Engineer: What is the starting design, and how does it sit?

Analyst: It is an antibody Fv against dephospho-CoA kinase from Corynebacterium jeikeium. Every structure and binding outcome here is computed, and none is measured.

Engineer: These are the sequences, numbered sequentially along each chain.

Target: MITIGLTGGIGSGKSTVSSRLAELGAFIVDADLVAREIVEPGQPALAELADAFDGVLNPDGTLNRGELARQAFATPEATEKLNAITHPRIRARTEELFKQGRESGAQVLVYDMPLLIENGEVDKVDHVLVVDAPDELRIDRLVQHRGLDENDARRRIAAQIDRATRLNAADTVLDNSGTVEQLLEQVDGFWGGL

Starting heavy chain (HC) and light chain (LC): VH: EVQLVESGGGLVQPGGSLRLSCAASGFTLSDYQMHWVRQAPGKGLEWVAKILTLSGTTYYADSVKGRFTISADTSKNTAYLQMNSLRAEDTAVYYCSRSLGPGNSRVMGYWGQGTLVTVSS VL: DIQMTQSPSSLSASVGDRVTITCRASQDIFGFLAWYQQKPGKAPKLLIYSASTLQSGVPSRFSGSRSGTDFTLTISSLQPEDFATYYCQQSLSRKLWTFGQGTKVEIK

Predicted starting complex, target first:
């Protein structure tokens, strides 16, 4: 089994690539879904967050993510407390899913991780696959498709690692400066070379 | 035109140190991954080390791990190999090489002409 | 470690001959294989990457193919400038790249 780290900047079109790879037969490990899963009702991390941060549960027992964010990112100490509760569980669940992928008989596992490079996780995978688009095009897409104002889109792009650093870490780059069809042709070409 | 020029090779005693340089021209070092590959006299090629030139992330063959350090100075467009605790089996021509292209980093597309390192008492 | 085994270690051939060199991986490396040519006293030169993709400027008489973990470099009609040593190289792992031991192609 080969492990592929799929990443890209906000607004680059990574989800389109992830969906196509799943259609082609990849076992997908989605880092955003893992992060949400470990704090669902009934999970140990949710109980620990409720103990560590006052009033972070909604009336239905789900996590109030907005309130948690206000408390957890107020100080570095609060952030460390949040991370100490969540990171070990995210790590453990991710490792379990990698094991499930290996045991499933899958030839290709895709670790769909927006912060693959920023979090120093490139060594978890055999191949770093980057979805790339120019920053101005990413801004346009965020404004059109996510309803962000232009200044908010620019701030979110500026908060990530820069495009040059991402490209330097890439083993393969998929260019999403054109049409969806052109991107999918590159995905199919990448898959066919495996 | 892509060019890679190695320098710093020479004769050194066992246990000694050398620093190899790889001066790059015709491309921006920070756009690529850089490698060192060596070849002992009459022998095959052996991959030695790789660096991601922006993050500074490095990888080493087991035969050199802990003794050799690859580095890059993007302001000078130059890669380096610091070789410490040298042994007779480190005697080789040392090539620097560059990845094929941005986002095509699984192969070494361009090579220098090499610099000879001789480790002998 | 991924071991790359080339065969033969050497061969003798005449100009115009069809030459085939095989490289076997100790495990599945997918398509992450390159072929290099090296002449005496010279640096290696990339011929083929991704198992079968010809590098720019490489003559079309060179081709690469894959069958499972077996990779083949073929020279369809050997030329005088093709007498050299050929190396395969795997890059499946980001952390460790390995070469085959080389195949020397000599004048018969």
């Amino acid at each position: 089994m080969i492990t592929i780290g799929l990443t890209g900047g906000i607004g680059s079109g990574k989800s389109t690539v992830s969906s196509r790879l799943a259609e082609l037969g990849a076992f997908i490990v989605d880092a955003d879904l893992v992060a949400r899963e470990i704090v669902e009702p009934g999970q140990p991390a949710l109980a620990e967050l409720a103990d560590a941060f006052d009033g972070v549960l909604n009336p239905d027992g789900t996590l109030n993510r907005g309130e948690l964010a206000r408390q957890a990112f107020a100080t570095p100490e609060a952030t460390e407390k949040l991370n100490a509760i969540t990171h070990p569980r995210i790590r453990a669940r991710t490792e379990e899913l990698f094991k499930q992928g290996r045991e499933s008989g899958a030839q290709v596992l895709v670790y769909d991780m927006p912060l693959l490079i920023e979090n120093g996780e490139v060594d978890k995978v055999d191949h770093v696959l980057v979805v790339d688009a120019p920053d101005e095009l990413r801004i346009d897409r965020l404004v059109q498709h996510r309803g962000l104002d232009e200044n908010d889109a620019r701030r979110r792009i500026a908060a990530q690692i820069d495009r040059a650093t991402r490209l330097n870490a890439a083993d393969t780059v998929l260019d999403n400066s054109g049409t969806v069809e052109q991107l999918l042709e590159q995905v199919d070409g990448f898959w066919g070379g495996l | 035109e892509v060019q890679l020029v190695e320098s710093g090779g020479g004769l050194v005693q066992p246990g000694g140190s050398l620093r190899l340089s790889c001066a790059a021209s015709g491309f921006t070092l920070s756009d690529y991954q850089m490698h060192w590959v060596r070849q002992a006299p009459g022998k095959g090629l052996e991959w030695v080390a790789k660096i991601l030139t922006l993050s500074g992330t490095t990888y080493y063959a087991d035969s050199v791990k802990g003794r050799f350090t690859i580095s890059a100075d993007t302001s000078k467009n130059t890669a380096y190999l610091q070789m410490n605790s040298l042994r007779a089996e480190d005697t080789a021509v040392y090539y620097c090489s560059r990845s094929l292209g941005p986002g095509n980093s699984r192969v070494m597309g361009y090579w220098g002409q090499g610099t000879l390192v001789t480790v002998s008492s | 470690d991924i071991q790359m085994t080339q065969s033969p270690s050497s061969l003798s051939a005449s100009v115009g001959d069809r030459v085939t060199i095989t490289c076997r991986a100790s495990q599945d490396i997918f398509g992450f294989l390159a072929w290099y040519q090296q002449k005496p006293g010279k640096a290696p030169k990339l011929l083929i990457y991704s198992a079968s993709t010809l590098q720019s400027g490489v003559p079309s008489r060179f081709s690469g193919s894959r069958s499972g973990t077996d990779f083949t470099l073929t020279i369809s009609s050997l030329q005088p400038e093709d007498f050299a040593t050929y190396y395969c190289q795997q890059s499946l792992s980001r952390k460790l790249w390995t070469f085959g031991q080389g195949t020397k192609v000599e004048i018969k």

Analyst: HC loops H1 and H2 gather around the target's helical Asn168, while H3 makes backbone hydrogen bonds with target Asp171 and Val173. LC Phe30 and Phe32 cover a hydrophobic patch around target Ile2 and Leu194. HC Tyr59 and LC loop L3 face the target's acidic Asp123 to Asp126 stretch. Each round is compared with the parent, the best design so far.

Engineer: Does HC T53G impair binding?

Analyst: Yes, predicted binding is severely impaired. HC Thr53 hydrogen-bonds to target Asn168 through both backbone and side chain, whereas glycine hardly reaches it. H3 also loses backbone bonds to target Asp171 and Val173. Glycine removes the hydroxyl and adds flexibility, which may unsettle the wider interface.

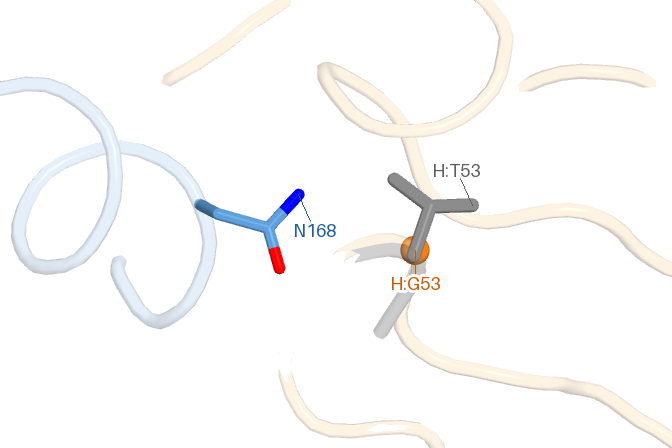
HC T53G beside target Asn168, with the old side chain gray, the new residue orange and the target blue. In every panel, a dashed line is a polar contact in that particular model; the text goes by what most predictions agree on, which may be fewer bonds.

Engineer: How does LC R94Y affect recognition of the target?

Analyst: Predicted recognition suffers. LC Arg94 lies against target Asp126 and Val128 and forms a salt bridge with Asp171. Tyrosine instead bonds to the backbone of target Val122 and Asp123, and HC Tyr59 and Gly103 lose their hydrogen bonds. A positive charge probably suits this acidic surface better.

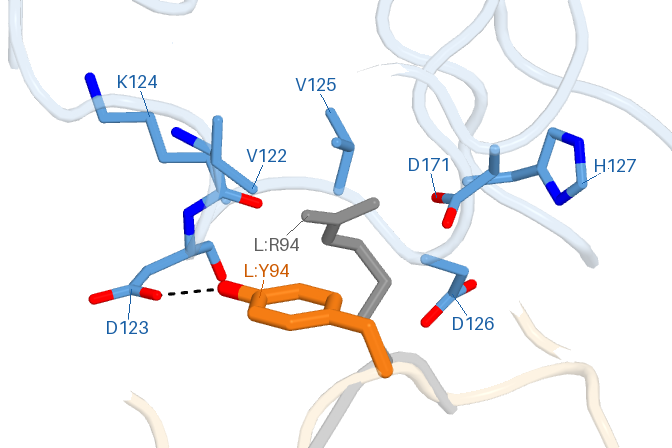
LC R94Y with target Val122 through His127 and Asp171.

Engineer: What does HC T53W/Y59R do to affinity?

Analyst: It sharply reduces predicted affinity. The parent's HC Thr53 bonds to target Asn168 and its Tyr59 to target Asp123, but the variant has no reliable placement to inspect. Tryptophan could crowd the helix, though neither swap can be blamed separately.

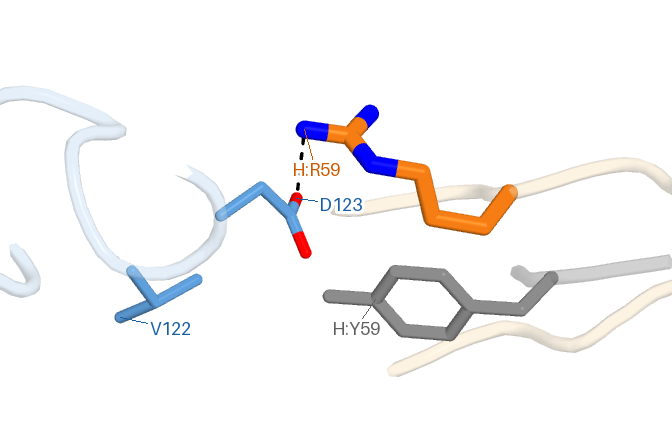
HC Y59R near target Val122 and Asp123.

Engineer: Does HC R106S impair binding?

Analyst: No, it improves predicted binding and enters the parent. HC Arg106 has a salt bridge with target Asp171 and hydrogen bonds to Asp126 and His127, while serine only grazes that area. Elsewhere, LC Arg94 gains a backbone bond with target Asp126, HC Gln33 bonds to target Ala170, and LC Phe30 reaches target Gln107. Both arginines were engaging Asp171, so removing one may relieve crowding and let the neighbours settle.

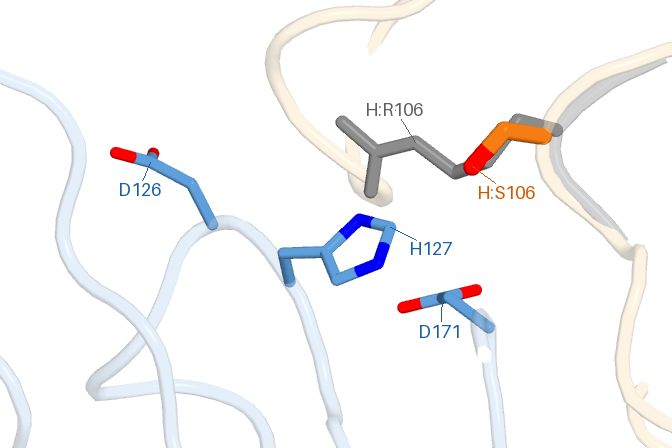
HC R106S with target Asp126, His127 and Asp171.

Engineer: How well is the target recognised with HC L52K and LC S93Y?

Analyst: Far less well, the prediction says. In the parent, HC Leu52 rests on target Ala169 and LC Ser93 just brushes target Asp126. The variant yields no dependable pose. A charge against alanine or a bulky ring in L3 could each be costly, but the pair leaves the cause open.

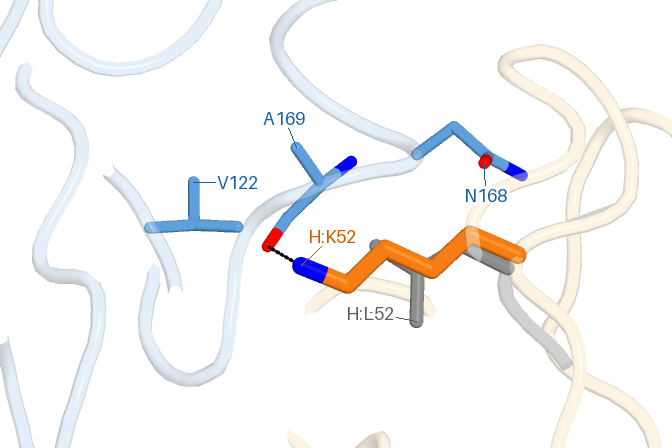
HC L52K near target Val122, Asn168 and Ala169.

Engineer: What happens to affinity with HC S105R and LC L92T?

Analyst: Predicted affinity stays about the same, so the parent stands. HC Arg105 keeps the backbone bond with target Asp171 and trades serine's bond to Ala170 for bonds to the Leu167 and Asn168 backbone. LC Thr92 touches target Ile2, as leucine does. HC Tyr32 and Gln33 release target Asn168 while HC Ser55 picks it up, so gains and losses may cancel.

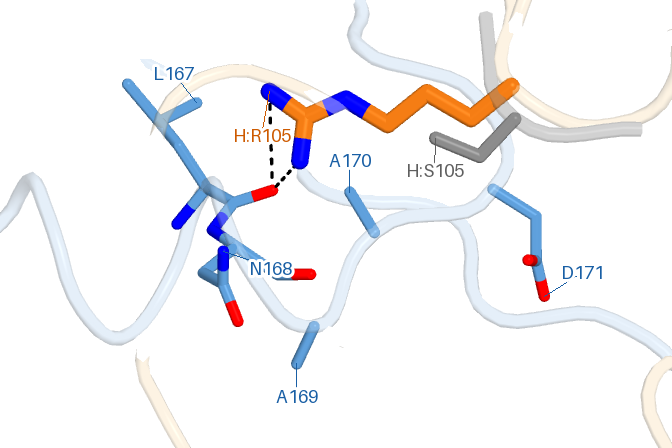
HC S105R alongside target Leu167 through Asp171.

Engineer: Does LC F32Y impair binding?

Analyst: Yes, the predicted loss is large. Both rings contact target Ile2, His127 and Leu194, and tyrosine even adds a hydrogen bond to His127. The contacts don't explain the drop. One possibility is that burying a hydroxyl in this mostly hydrophobic patch costs more than the bond repays.

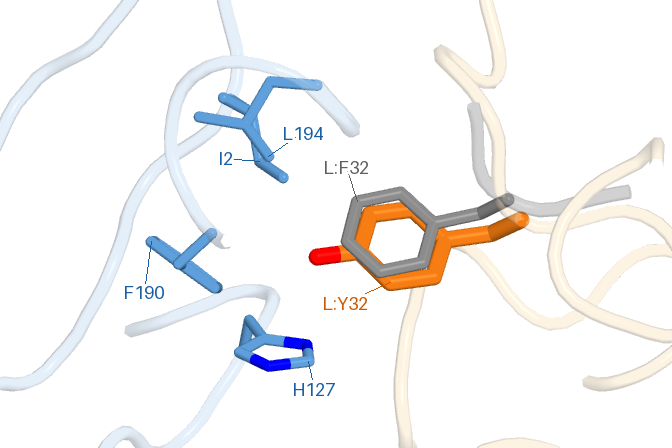
LC F32Y among target Ile2, His127, Phe190 and Leu194.

Engineer: How does recognition respond to HC Q33L?

Analyst: It is predicted to weaken. The amide of HC Gln33 bonds to the backbone of target Asn168 and Ala170. Leucine is similar in size but has no polar tip, and it scarcely meets Asn168. This spot seems to need a partner for exposed backbone.

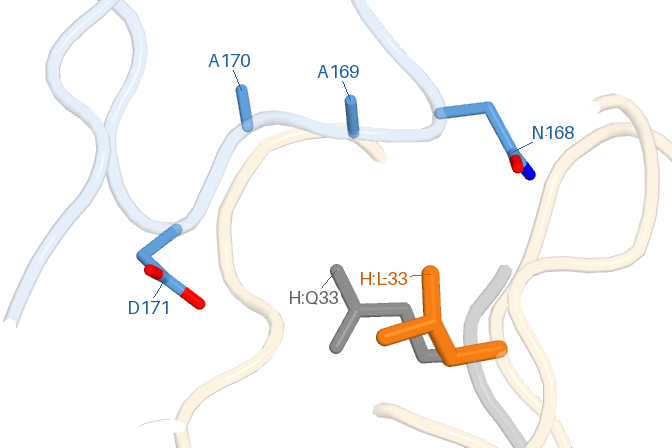
HC Q33L facing target Asn168 through Asp171.

Engineer: What does LC L92W do to affinity?

Analyst: It greatly lowers predicted affinity. LC Leu92 sits against target Ile2, and with tryptophan no trustworthy pose emerges. Since threonine was accommodated in an earlier pair, the likely problem is too much bulk.

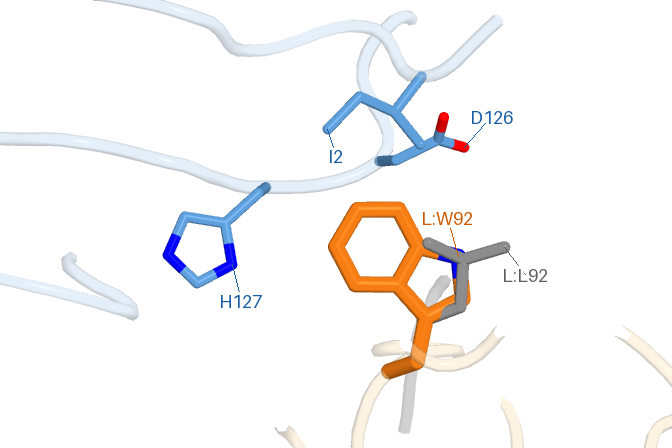
LC L92W near target Ile2, Asp126 and His127.

Engineer: Is binding impaired by HC Y32Q?

Analyst: No, predicted binding is left about intact, and the parent is kept. Tyrosine and glutamine both bond to target Asn168 through their own backbone, which probably explains why the ring is dispensable.

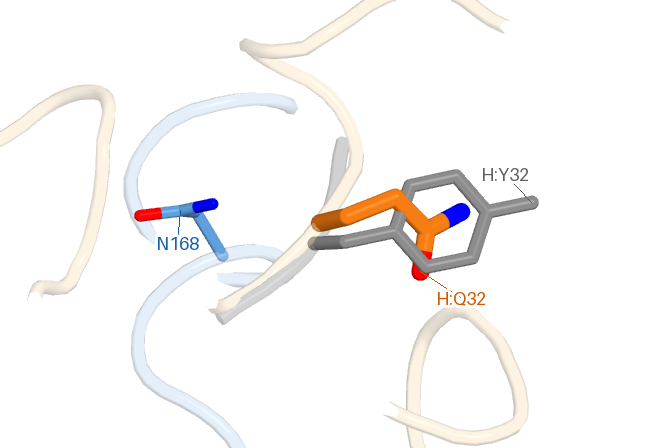
HC Y32Q beside target Asn168.

Engineer: What is the effect of HC L52Y/S105A on recognition?

Analyst: Predicted recognition improves greatly, and both swaps join R106S in the parent. HC Tyr52 keeps leucine's contact with target Ala169 and adds a hydrogen bond to Asp171. HC Ala105 gives up serine's bond to target Ala170 but retains the backbone bond with Asp171. HC Gln33 also lets go of Ala170, while HC Ser55 now bonds to target Asn168 and touches Ala169. Tyrosine plausibly suits a nonpolar spot next to a carboxylate, but the gain belongs to the pair.

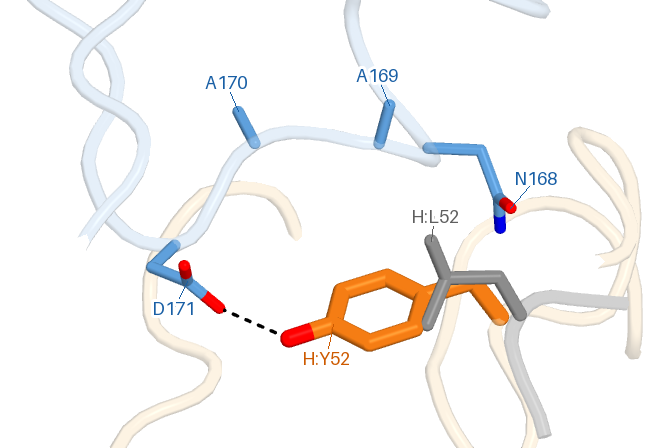
HC L52Y with target Asn168 through Asp171.

Engineer: Where do HC S55T and LC R94K leave affinity?

Analyst: Roughly where it was in the prediction, so neither is carried forward. HC Thr55 keeps the backbone bond to target Asn168, loses serine's side-chain bond and adds contact with Thr165. LC Lys94 loses the salt bridge with target Asp171 but stays against it, and bonds to the Val122 and Val125 backbone. A long, positive side chain may matter more here than that particular bridge.

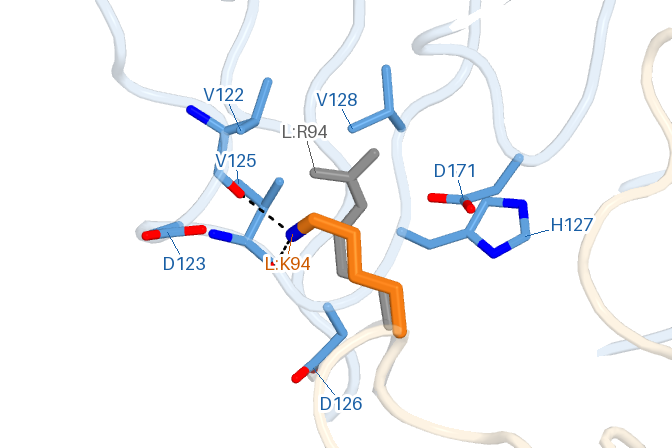
LC R94K among target Val122, Asp123, Val125 through Val128, and Asp171.

Engineer: Does HC Y59K impair binding?

Analyst: Yes, predicted binding is much weaker. HC Tyr59 both leans on target Asp123 and hydrogen-bonds to it. Lysine makes a salt bridge instead, and HC Lys50 gains one with target Asp171, but HC Ser55 loses its hold on target Asn168 and Ala169. The ring may brace H2 in a way that a flexible charge cannot.

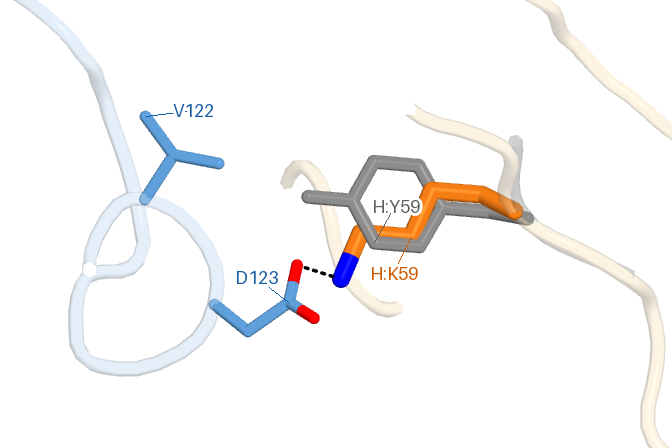
HC Y59K near target Val122 and Asp123.

Engineer: How does recognition fare with HC Y32S and LC F32L?

Analyst: It suffers in the prediction. HC Ser32 preserves the backbone bond to target Asn168. LC Leu32 still touches target His127 but loses phenylalanine's reach to Ile2 and Leu194, and HC Ser55 drops its bonds to Asn168. The smaller LC side chain is the likelier cause, since HC position 32 tolerated glutamine, though neither swap appears alone.

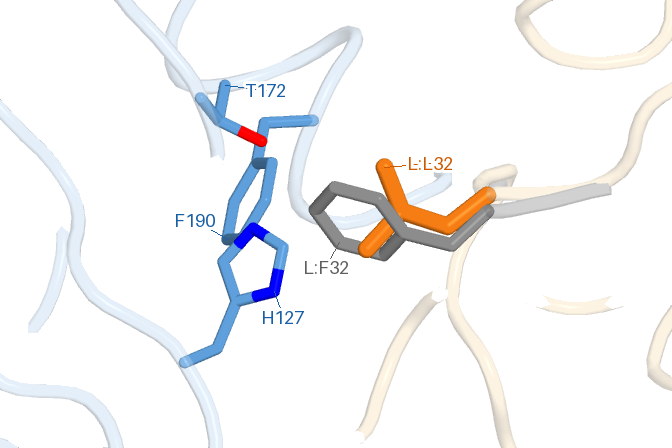
LC F32L with target His127, Thr172 and Phe190, the old binder laid onto the new pose.

Engineer: What do HC Y52Q and LC L92M do to affinity?

Analyst: They reduce predicted affinity. HC Gln52 still meets target Ala169 but lacks tyrosine's bond to Asp171, and HC Ser55 again disengages. LC Met92 keeps leucine's contact with target Ile2 and adds Asp126. The losses cluster in H2, which suggests position 52 without isolating it.

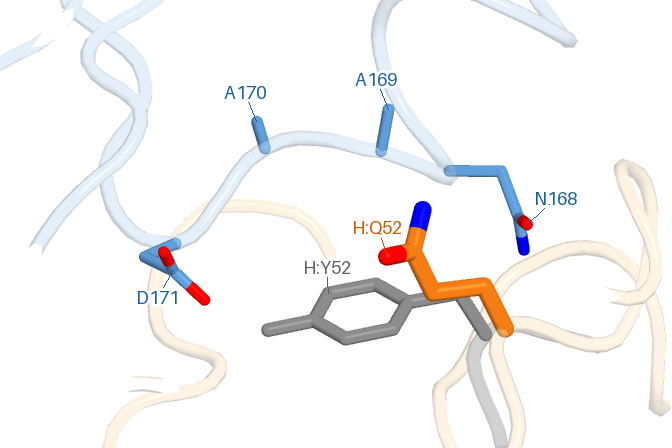
HC Y52Q beside target Asn168 through Asp171.

Engineer: Which design comes out best overall?

Analyst: The one with HC L52Y/S105A/R106S and an unchanged LC. It is predicted to bind far better than the start, with a confidently modelled interface.

Final sequences: VH: EVQLVESGGGLVQPGGSLRLSCAASGFTLSDYQMHWVRQAPGKGLEWVAKIYTLSGTTYYADSVKGRFTISADTSKNTAYLQMNSLRAEDTAVYYCSRSLGPGNASVMGYWGQGTLVTVSS VL: DIQMTQSPSSLSASVGDRVTITCRASQDIFGFLAWYQQKPGKAPKLLIYSASTLQSGVPSRFSGSRSGTDFTLTISSLQPEDFATYYCQQSLSRKLWTFGQGTKVEIK

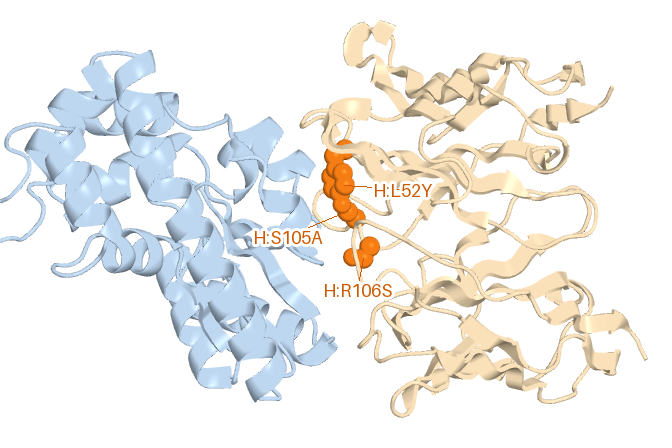
The final complex, target pale blue and binder pale orange, with side chains that differ from the start as orange spheres.

Engineer: So what does this target want from a binder?

Analyst: The predictions favor hydrogen bonds around target Asn168, supplied by H1 and H2, with threonine at HC 53 and a polar amide at HC 33. They favor tyrosine at HC 52, spanning target Ala169 and Asp171, together with alanine at HC 105, and a small residue at HC 106. HC 32 and 105 bond through backbone and appear to allow some variety.

On the acidic stretch, they favor tyrosine at HC 59 and a long, positive side chain at LC 94. The patch around target Ile2 and Leu194 is best served by phenylalanine at LC 32, with LC Phe30 alongside and a modestly sized residue at LC 92.

They disfavor glycine at HC 53, leucine at HC 33, lysine at HC 59, tyrosine at LC 32 or 94, and tryptophan at LC 92. An extra salt bridge or hydrogen bond does not ensure better predicted binding, so judge each swap by what happens to its neighbours too.